# Designing a nanobody against a RelE/ParE family toxin

The target is a RelE/ParE family toxin of a type II toxin-antitoxin system from Pseudomonadota.

Target sequence: MIRSFGDAWTKRLFDDEVVKRFQGIARPAKRKLEGLNAAHRLNDLAVPPSNRLERLQGRLKDFHSIRVNGQWRIIFRWIEGEPHEVQLLDHHR

Starting nanobody, numbered sequentially rather than by an antibody scheme: QVQLVESGGGLVQAGGSLRLSCTASGYSISRLAMAWYRQAPGKERELVAAILTKGATYYADSVKGRFTISRDNTKNTVSLQMDSLKPEDTAVYYCNAIDVDEPSFKIREFWGQGTQVTVSS

Folding the sequences together gives this model.
């Protein structure tokens, strides 16, 4: 279950609010957030393979990511079996 | 050592049903994400359905409403109920398990040898 969000826009999207910056990808992004909310192990996030589950490097070394599409991804910390600091990001930002 | 053995494949007429079963040995599936893939001749292997460690499911659009994945952790088995079968469902079906070691982030995949499903028109 998602325990926290890293920004207000991602939280609003998860709460089914319209978020202008996420128009065009809101439905697929919401599905990925629901998958993250339902996950209990990192195994769960390796499926489907299009998630491309990975651990990030450097300053984000405690973060993992899953892809929404070629442009957008969701990053999160995995702490005690739960996602924290969840953020929907534009890969090109 | 995890071993996955599929069963339940065969020949069936279009509109019919089959139930595939995958039994694991050497490891409990309770901590694994489990999936069924299929591969038709000359085509790439594709994900058909997955069931997560606590029972959440995913289906390819081509099988939604017709196929149902389930798991039984006490029998160490994952199943795929296939209804309203079409000739396009003809393929070898593979059972798959994924283990992600959370401290090291090593991903390991395990595959069965496959079971043939043939749907005649």
């Amino acid at each position: 279950m998602i325990r926290s969000f890293g920004d207000a826009w991602t939280k609003r999207l998860f709460d089914d609010e319209v978020v202008k910056r996420f128009q065009g990808i809101a439905r697929p992004a919401k599905r990925k957030l629901e998958g993250l909310n339902a996950a209990h192990r990192l195994n769960d996030l390796a499926v489907p393979p299009s998630n491309r589950l990975e651990r990030l490097q450097g300053r984000l070394k405690d973060f993992h990511s899953i892809r929404v599409n070629g442009q957008w991804r969701i990053i999160f910390r995995w702490i005690e079996g739960e996602p924290h600091e969840v953020q929907l990001l534009d890969h090109h930002r | 050592q995890v071993q996955l053995v599929e069963s339940g494949g065969g020949l069936v007429q279009a509109g019919g049903s089959l139930r595939l079963s995958c039994t694991a040995s050497g490891y409990s599936i309770s901590r694994l994400a489990m999936a069924w893939y299929r591969q038709a001749p000359g085509k790439e292997r594709e994900l058909v359905a997955a069931i997560l460690t606590k029972g959440a499911t995913y289906y390819a659009d081509s099988v939604k409403g017709r196929f149902t994945i389930s798991r039984d952790n006490t029998k160490n088995t994952v199943s795929l109920q296939m209804d309203s079968l079409k000739p396009e469902d003809t393929a070898v079906y593979y059972c798959n398990a994924i283990d992600v070691d959370e401290p090291s982030f090593k991903i390991r995949e395990f595959w069965g040898q496959g079971t043939q499903v043939t749907v005649s028109s």

All structures and binding effects described here are computed predictions, not experimental measurements.

## 1. Phe105 to Val

What happens when the nanobody's CDR3 residue Phe105 becomes Val? The modelled interaction gets weaker. The ring lies against target Leu42, Leu53, Glu54, Arg55 and His64, whereas the shorter valine misses Leu42 and Glu54. Nanobody Glu102 also loses hydrogen bonds to the target's Trp78 and Leu42 backbone. The starting sequence remains the template, the best design so far.

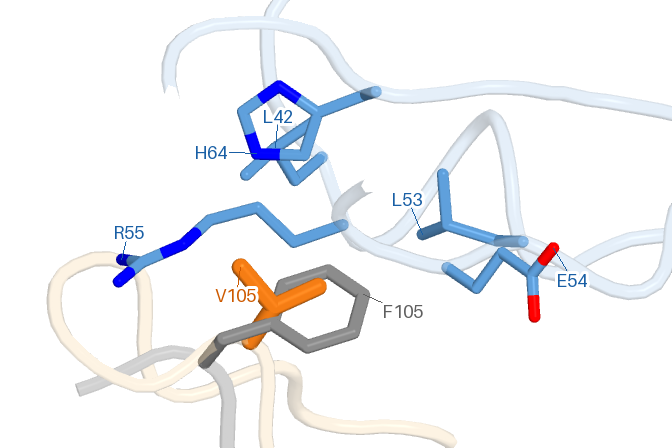
Phe105 to Val, with the old side chain gray, the new one orange, and target Leu42, Leu53, Glu54, Arg55 and His64 blue. Throughout, dashed lines are the polar contacts of just the one model drawn; the text counts only contacts that most of the models share.

## 2. Arg31 to Gln and Val100 to Ile

How do Arg31 to Gln in CDR1 and Val100 to Ile in CDR3 fare together? They bring a large predicted gain, and this design becomes the template. Gln31 hydrogen bonds to target Arg41 through its side chain, Ile100 keeps valine's packing against target Leu42 and Asn43, and nanobody Glu102 gains a salt bridge to target Arg41. Removing a positive charge beside that arginine may help, but neither substitution is tested alone.

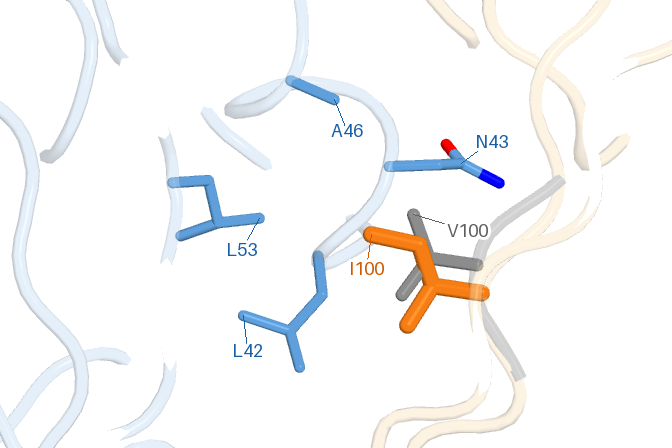
Val100 to Ile, with target Leu42, Asn43, Ala46 and Leu53.

## 3. Ala33 to Tyr

What does Ala33 to Tyr do in CDR1? It causes a large predicted loss. Alanine rests against target Asn43, while the tyrosine design cannot be placed reliably on the target. The ring is plausibly too bulky for this spot.

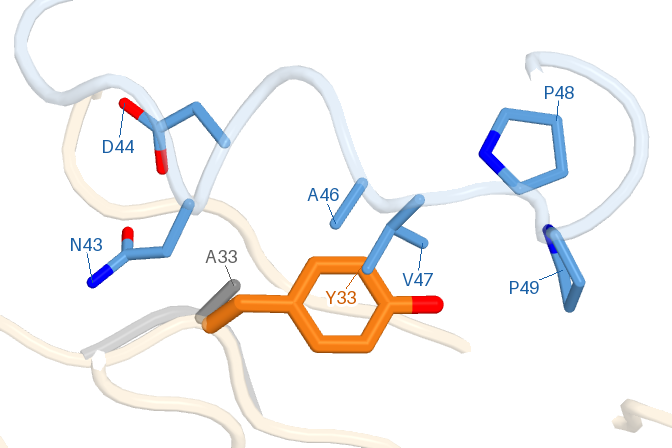
Ala33 to Tyr, laid onto the template's pose, with target Asn43, Asp44 and Ala46 through Pro49.

## 4. Phe105 to Leu

What if Phe105 becomes Leu? The modelled interaction gets much weaker. Leucine reaches target Arg55 and His64 but loses Leu42, Leu53 and Glu54, and nanobody Glu102 stops packing against target Trp78. Hydrophobic character alone seems unable to replace the broad, flat ring.

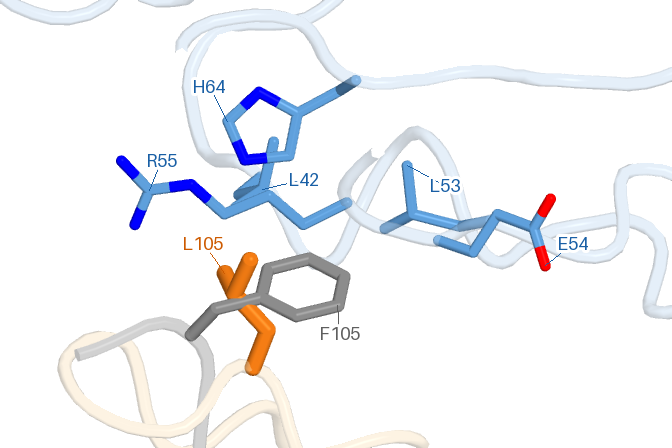
Phe105 to Leu, with target Leu42, Leu53, Glu54, Arg55 and His64.

## 5. Ile98 to Ala and Glu102 to Ser

What follows from Ile98 to Ala and Glu102 to Ser, both in CDR3? The predicted loss is large. In the template, Ile98 touches target Ala46, while Glu102 engages target Arg41, Leu42 and Trp78. Shorter side chains probably cannot reach as far, though there is no dependable arrangement of this complex to inspect.

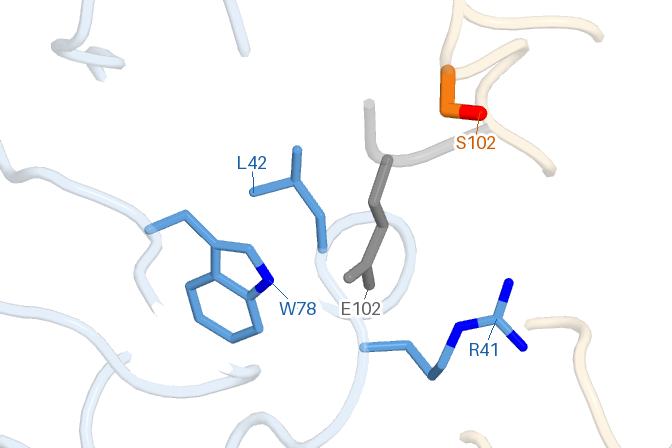
Glu102 to Ser, with target Arg41, Leu42 and Trp78.

## 6. Glu102 to Met

How does Glu102 to Met fare alone? A large predicted loss results. Methionine still lies against target Leu42, but loses the salt bridge to Arg41 and the hydrogen bonds to Trp78 and the Leu42 backbone. Since the side chains are similar in length, the carboxylate appears to be what matters.

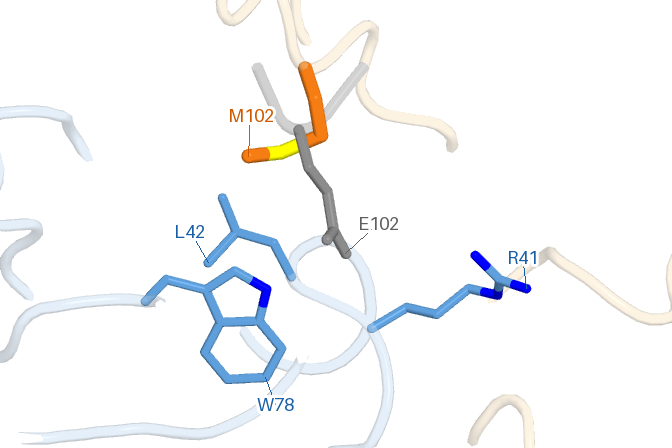
Glu102 to Met, with target Arg41, Leu42 and Trp78.

## 7. Asp99 to Trp

What is the effect of Asp99 to Trp in CDR3? Predicted binding is about the same, so the template stays. A salt bridge with target Arg41 gives way to a glancing contact with Asn43, suggesting that some charge pairs are dispensable.

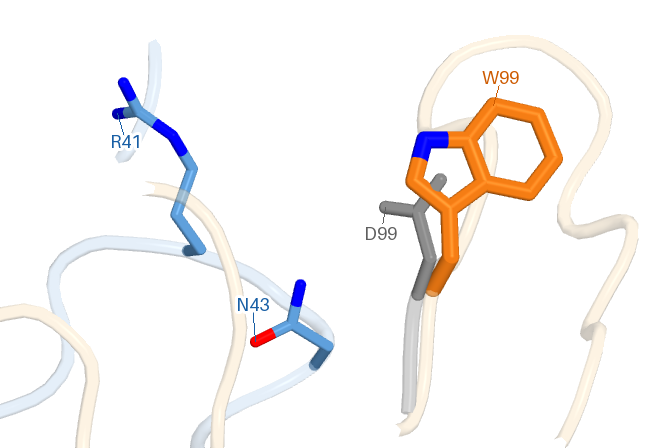
Asp99 to Trp, with target Arg41 and Asn43.

## 8. Leu32 to Asp and Thr53 to Val

What comes of Leu32 to Asp in CDR1 with Thr53 to Val in CDR2? The modelled interaction weakens. Asp32 hydrogen bonds to target Asn43, which leucine only grazes. Val53 keeps threonine's packing but lacks the hydroxyl that bonds to target Asp44. Either that missing bond or the added charge could be responsible.

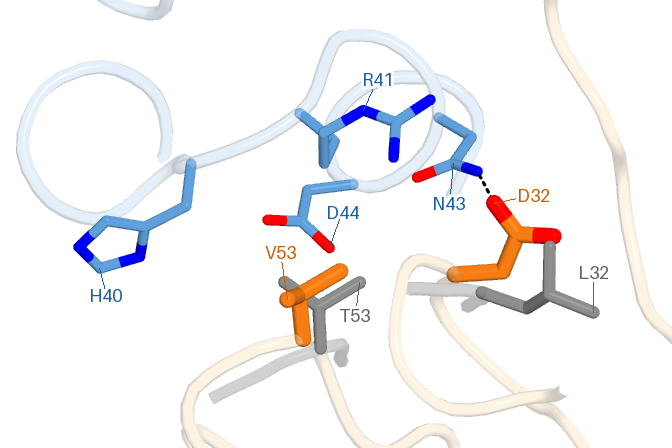
Thr53 to Val and Leu32 to Asp, with target His40, Arg41, Asn43 and Asp44.

## 9. Ile100 to Gln and Phe105 to Gln

What if Ile100 and Phe105 both become Gln? This gives a predicted loss. Gln100 hydrogen bonds to the target's Leu42 backbone, and Gln105 to its His64 and Trp78 backbone. However, the ring's packing along target Leu53 to Arg55 disappears, as do nanobody Glu102's hydrogen bonds to target Leu42 and Trp78. The new bonds apparently do not repay those losses.

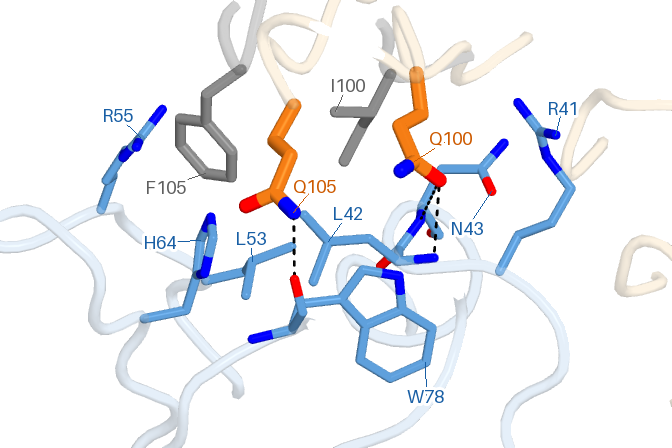
Phe105 to Gln and Ile100 to Gln, with target residues including Leu42, His64 and Trp78.

## 10. Ala33 to Thr

What does Ala33 to Thr do? The modelled interaction gets stronger, and Thr33 joins the template. Where alanine touches only target Asn43, threonine also reaches Asp44 and Val47, and hydrogen bonds to the backbones and side chains of Asn43 and Asp44. It seems small enough to fit where tyrosine may not, with a hydroxyl suited to these polar neighbours.

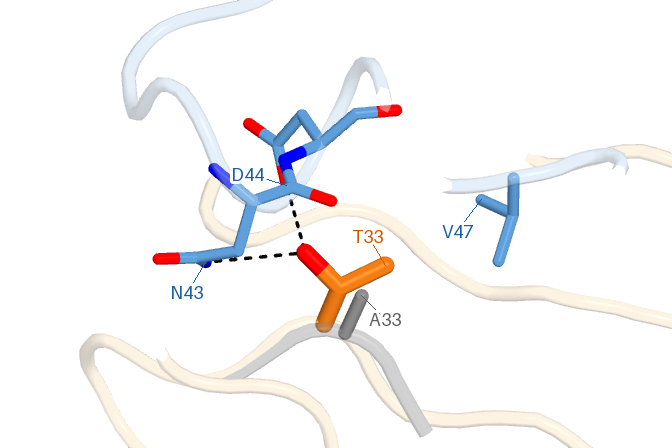
Ala33 to Thr, with target Asn43, Asp44 and Val47.

## 11. Leu32 to Trp and Tyr58 to Asn

How do Leu32 to Trp and, in CDR2, Tyr58 to Asn fare? The prediction hardly moves, and neither is kept. Trp32 brushes target Asn43 just as leucine does, and Asn58 gives up only a faint contact with target Pro48. Both positions look peripheral here.

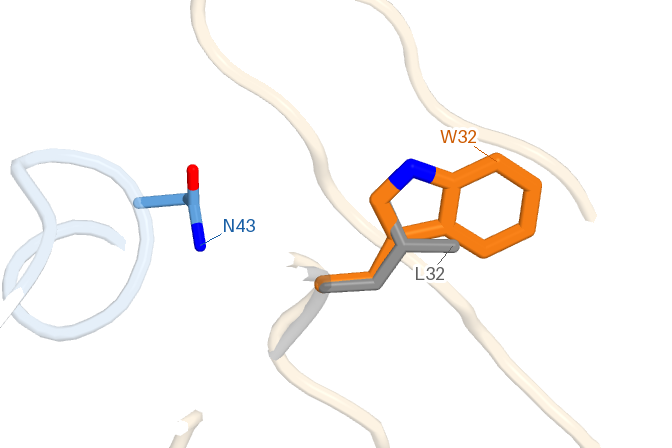
Leu32 to Trp, with target Asn43.

## 12. Ile98 to Val

What happens when Ile98 is shortened to Val? Modelled binding holds roughly level, and the template keeps Ile98. Valine still rests against target Asn43 but misses Ala46, a contact that seems to contribute little.

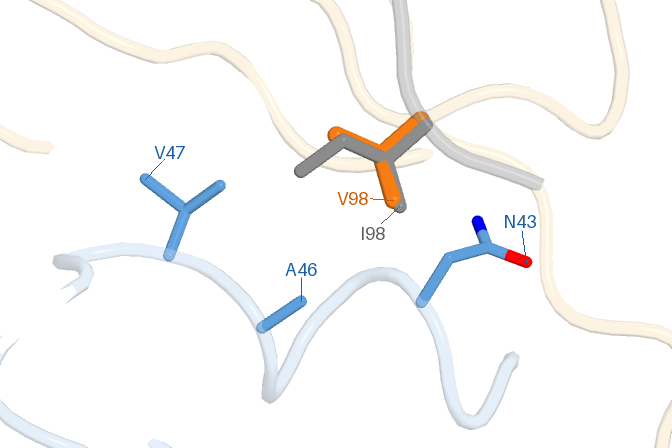
Ile98 to Val, with target Asn43, Ala46 and Val47.

## 13. Asp99 to Trp

What does Asp99 to Trp do with Thr33 in place? Again there is no clear predicted change, and it is not adopted. Tryptophan loses the salt bridge and only skims target Arg41 and Asn43. Nanobody Gln31 and Glu102 gain packing against that arginine, which may compensate.

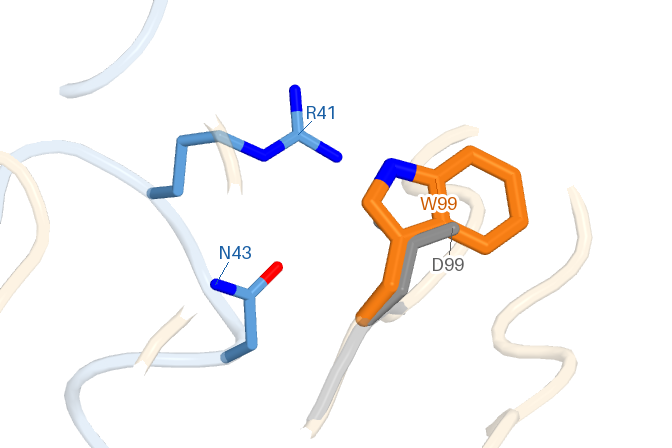
Asp99 to Trp, beside target Arg41 and Asn43.

## 14. Phe105 to Glu

What if Phe105 becomes Glu? The modelled interaction is about as strong as before, so the template is unchanged. Of the ring's packing, only that against target Leu42 survives, but glutamate forms a salt bridge with target Arg55 and a hydrogen bond with His64. Charge pairing, unavailable to Val, Leu or Gln, may make up for the missing ring.

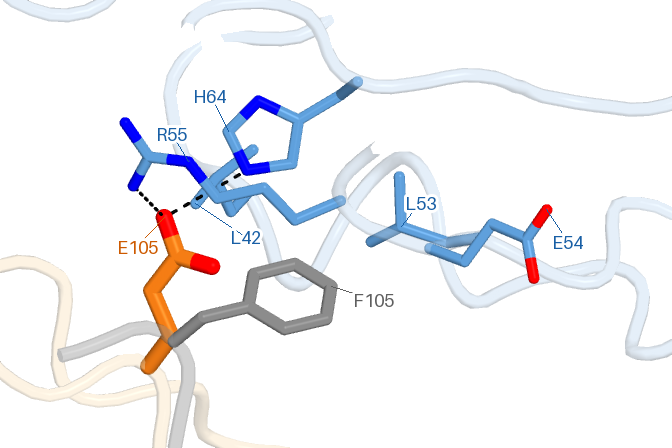
Phe105 to Glu, with target Leu42, Leu53, Glu54, Arg55 and His64.

## 15. Leu52 to Val and Ser104 to Phe

What follows from Leu52 to Val in CDR2 with Ser104 to Phe in CDR3? The pair produces a predicted loss. Val52 retains target Asp44 but no longer reaches Ala38, and Phe104 loses serine's backbone hydrogen bond to target Arg55. Either substitution could account for the result.

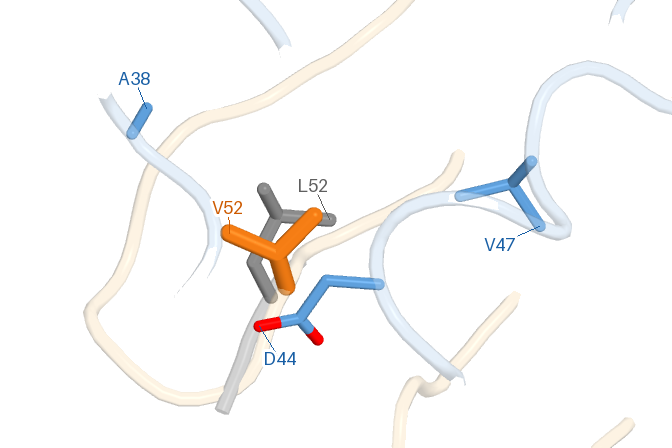
Leu52 to Val, with target Ala38, Asp44 and Val47.

## 16. Tyr58 to Phe

What is the effect of Tyr58 to Phe? Predicted binding is essentially unchanged, and Tyr58 stays. Tyrosine only grazes target Pro48 and phenylalanine makes no lasting target contact, so the hydroxyl seems unimportant.

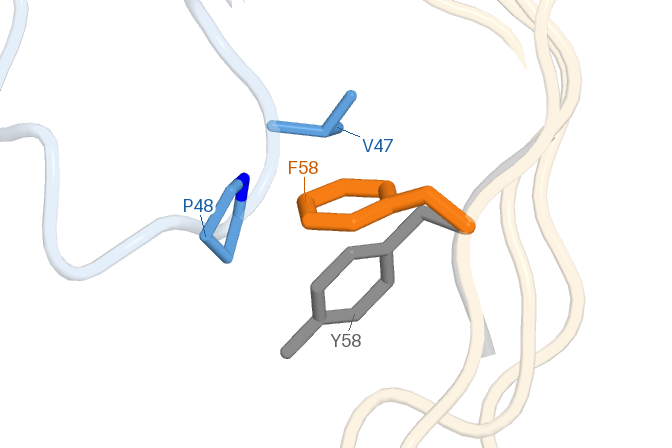
Tyr58 to Phe, with target Val47 and Pro48.

## 17. Asp99 to Tyr and Glu102 to Leu

How do Asp99 to Tyr and Glu102 to Leu fare together? The modelled interaction gets weaker. Neither position can now pair its charge with target Arg41, and Leu102 keeps only packing against target Leu42. The earlier single substitutions point to position 102 as the likelier cause, although this design cannot separate them.

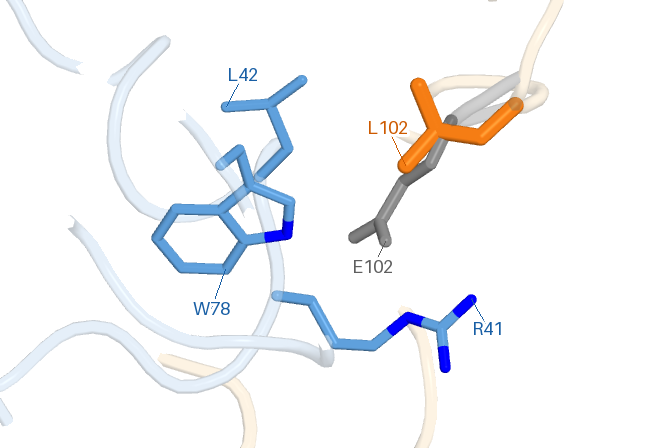
Glu102 to Leu, with target Arg41, Leu42 and Trp78.

## 18. Thr33 to Ala and Thr53 to Arg

What comes of Thr33 to Ala with Thr53 to Arg? There is a large predicted loss. Both threonines hydrogen bond to target Asp44 in the template, and neither replacement has a hydroxyl. Arg53 might also repel target Arg41, but the design's placement is too uncertain to tell.

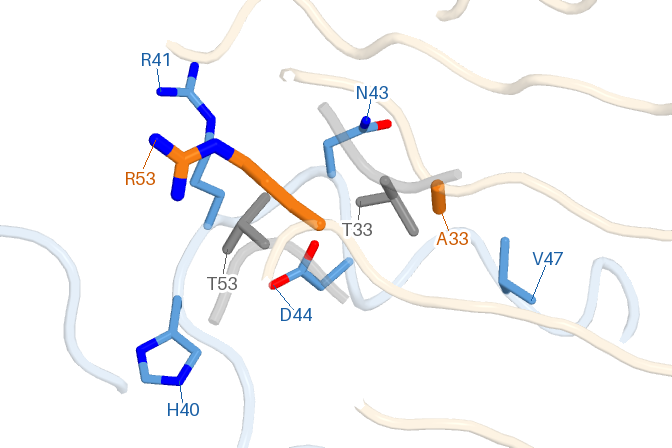
Thr33 to Ala and Thr53 to Arg, with target His40, Arg41, Asn43, Asp44 and Val47.

## 19. Ile100 to Ala and Ser104 to Tyr

What if Ile100 becomes Ala and Ser104 becomes Tyr? The modelled interaction gets far weaker. Ala100 keeps isoleucine's partners, while nanobody positions 103 and 104 lose their backbone hydrogen bonds to target Arg55. A bulky residue at 104 may shift the loop, and alanine may fill its space poorly, but the contacts do not fully explain so large an effect.

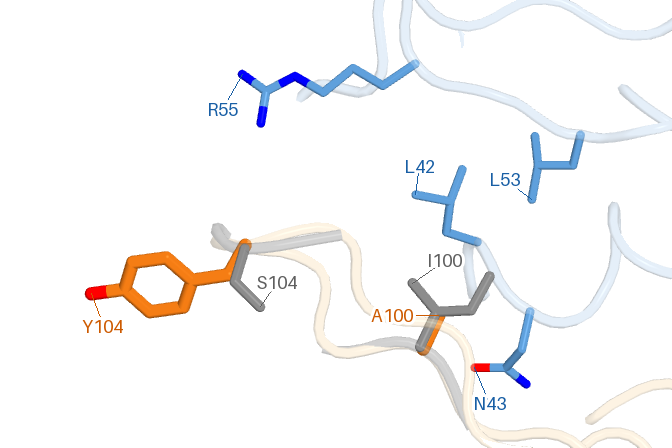
Ile100 to Ala and Ser104 to Tyr, with target Leu42, Asn43, Leu53 and Arg55.

## What this target wants from a binder

Design 10 is the best overall. It carries Arg31 to Gln, Ala33 to Thr and Val100 to Ile, with a confidently modelled interface and a large predicted gain over the start.

Final sequence: QVQLVESGGGLVQAGGSLRLSCTASGYSISQLTMAWYRQAPGKERELVAAILTKGATYYADSVKGRFTISRDNTKNTVSLQMDSLKPEDTAVYYCNAIDIDEPSFKIREFWGQGTQVTVSS

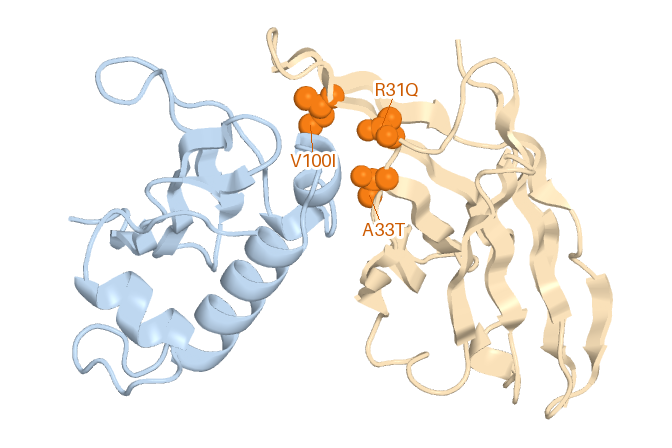
The final complex, with the target pale blue, the nanobody pale orange and side chains that differ from the start as orange spheres.

The predictions favor a nanobody that grips the target from Arg41 to Asp44 with well-placed polar groups. That means a carboxylate at nanobody position 102, linking target Arg41, Leu42 and Trp78, and small hydroxyl-bearing side chains at 33 and probably 53. Gln31 and Ile100 are favored as a pair. Position 105 suits a phenylalanine spread across target Leu42, Leu53 to Arg55 and His64, although a glutamate paired with target Arg55 does about as well.

Nanobody positions 58, 98 and 99 tolerate the single substitutions tried. The predictions disfavor tyrosine at 33, uncharged residues at 102, and valine or leucine at 105. With less certainty, because they appear only alongside other substitutions, shorter side chains at 52 or 100 and aromatic rings at 104 also look best avoided.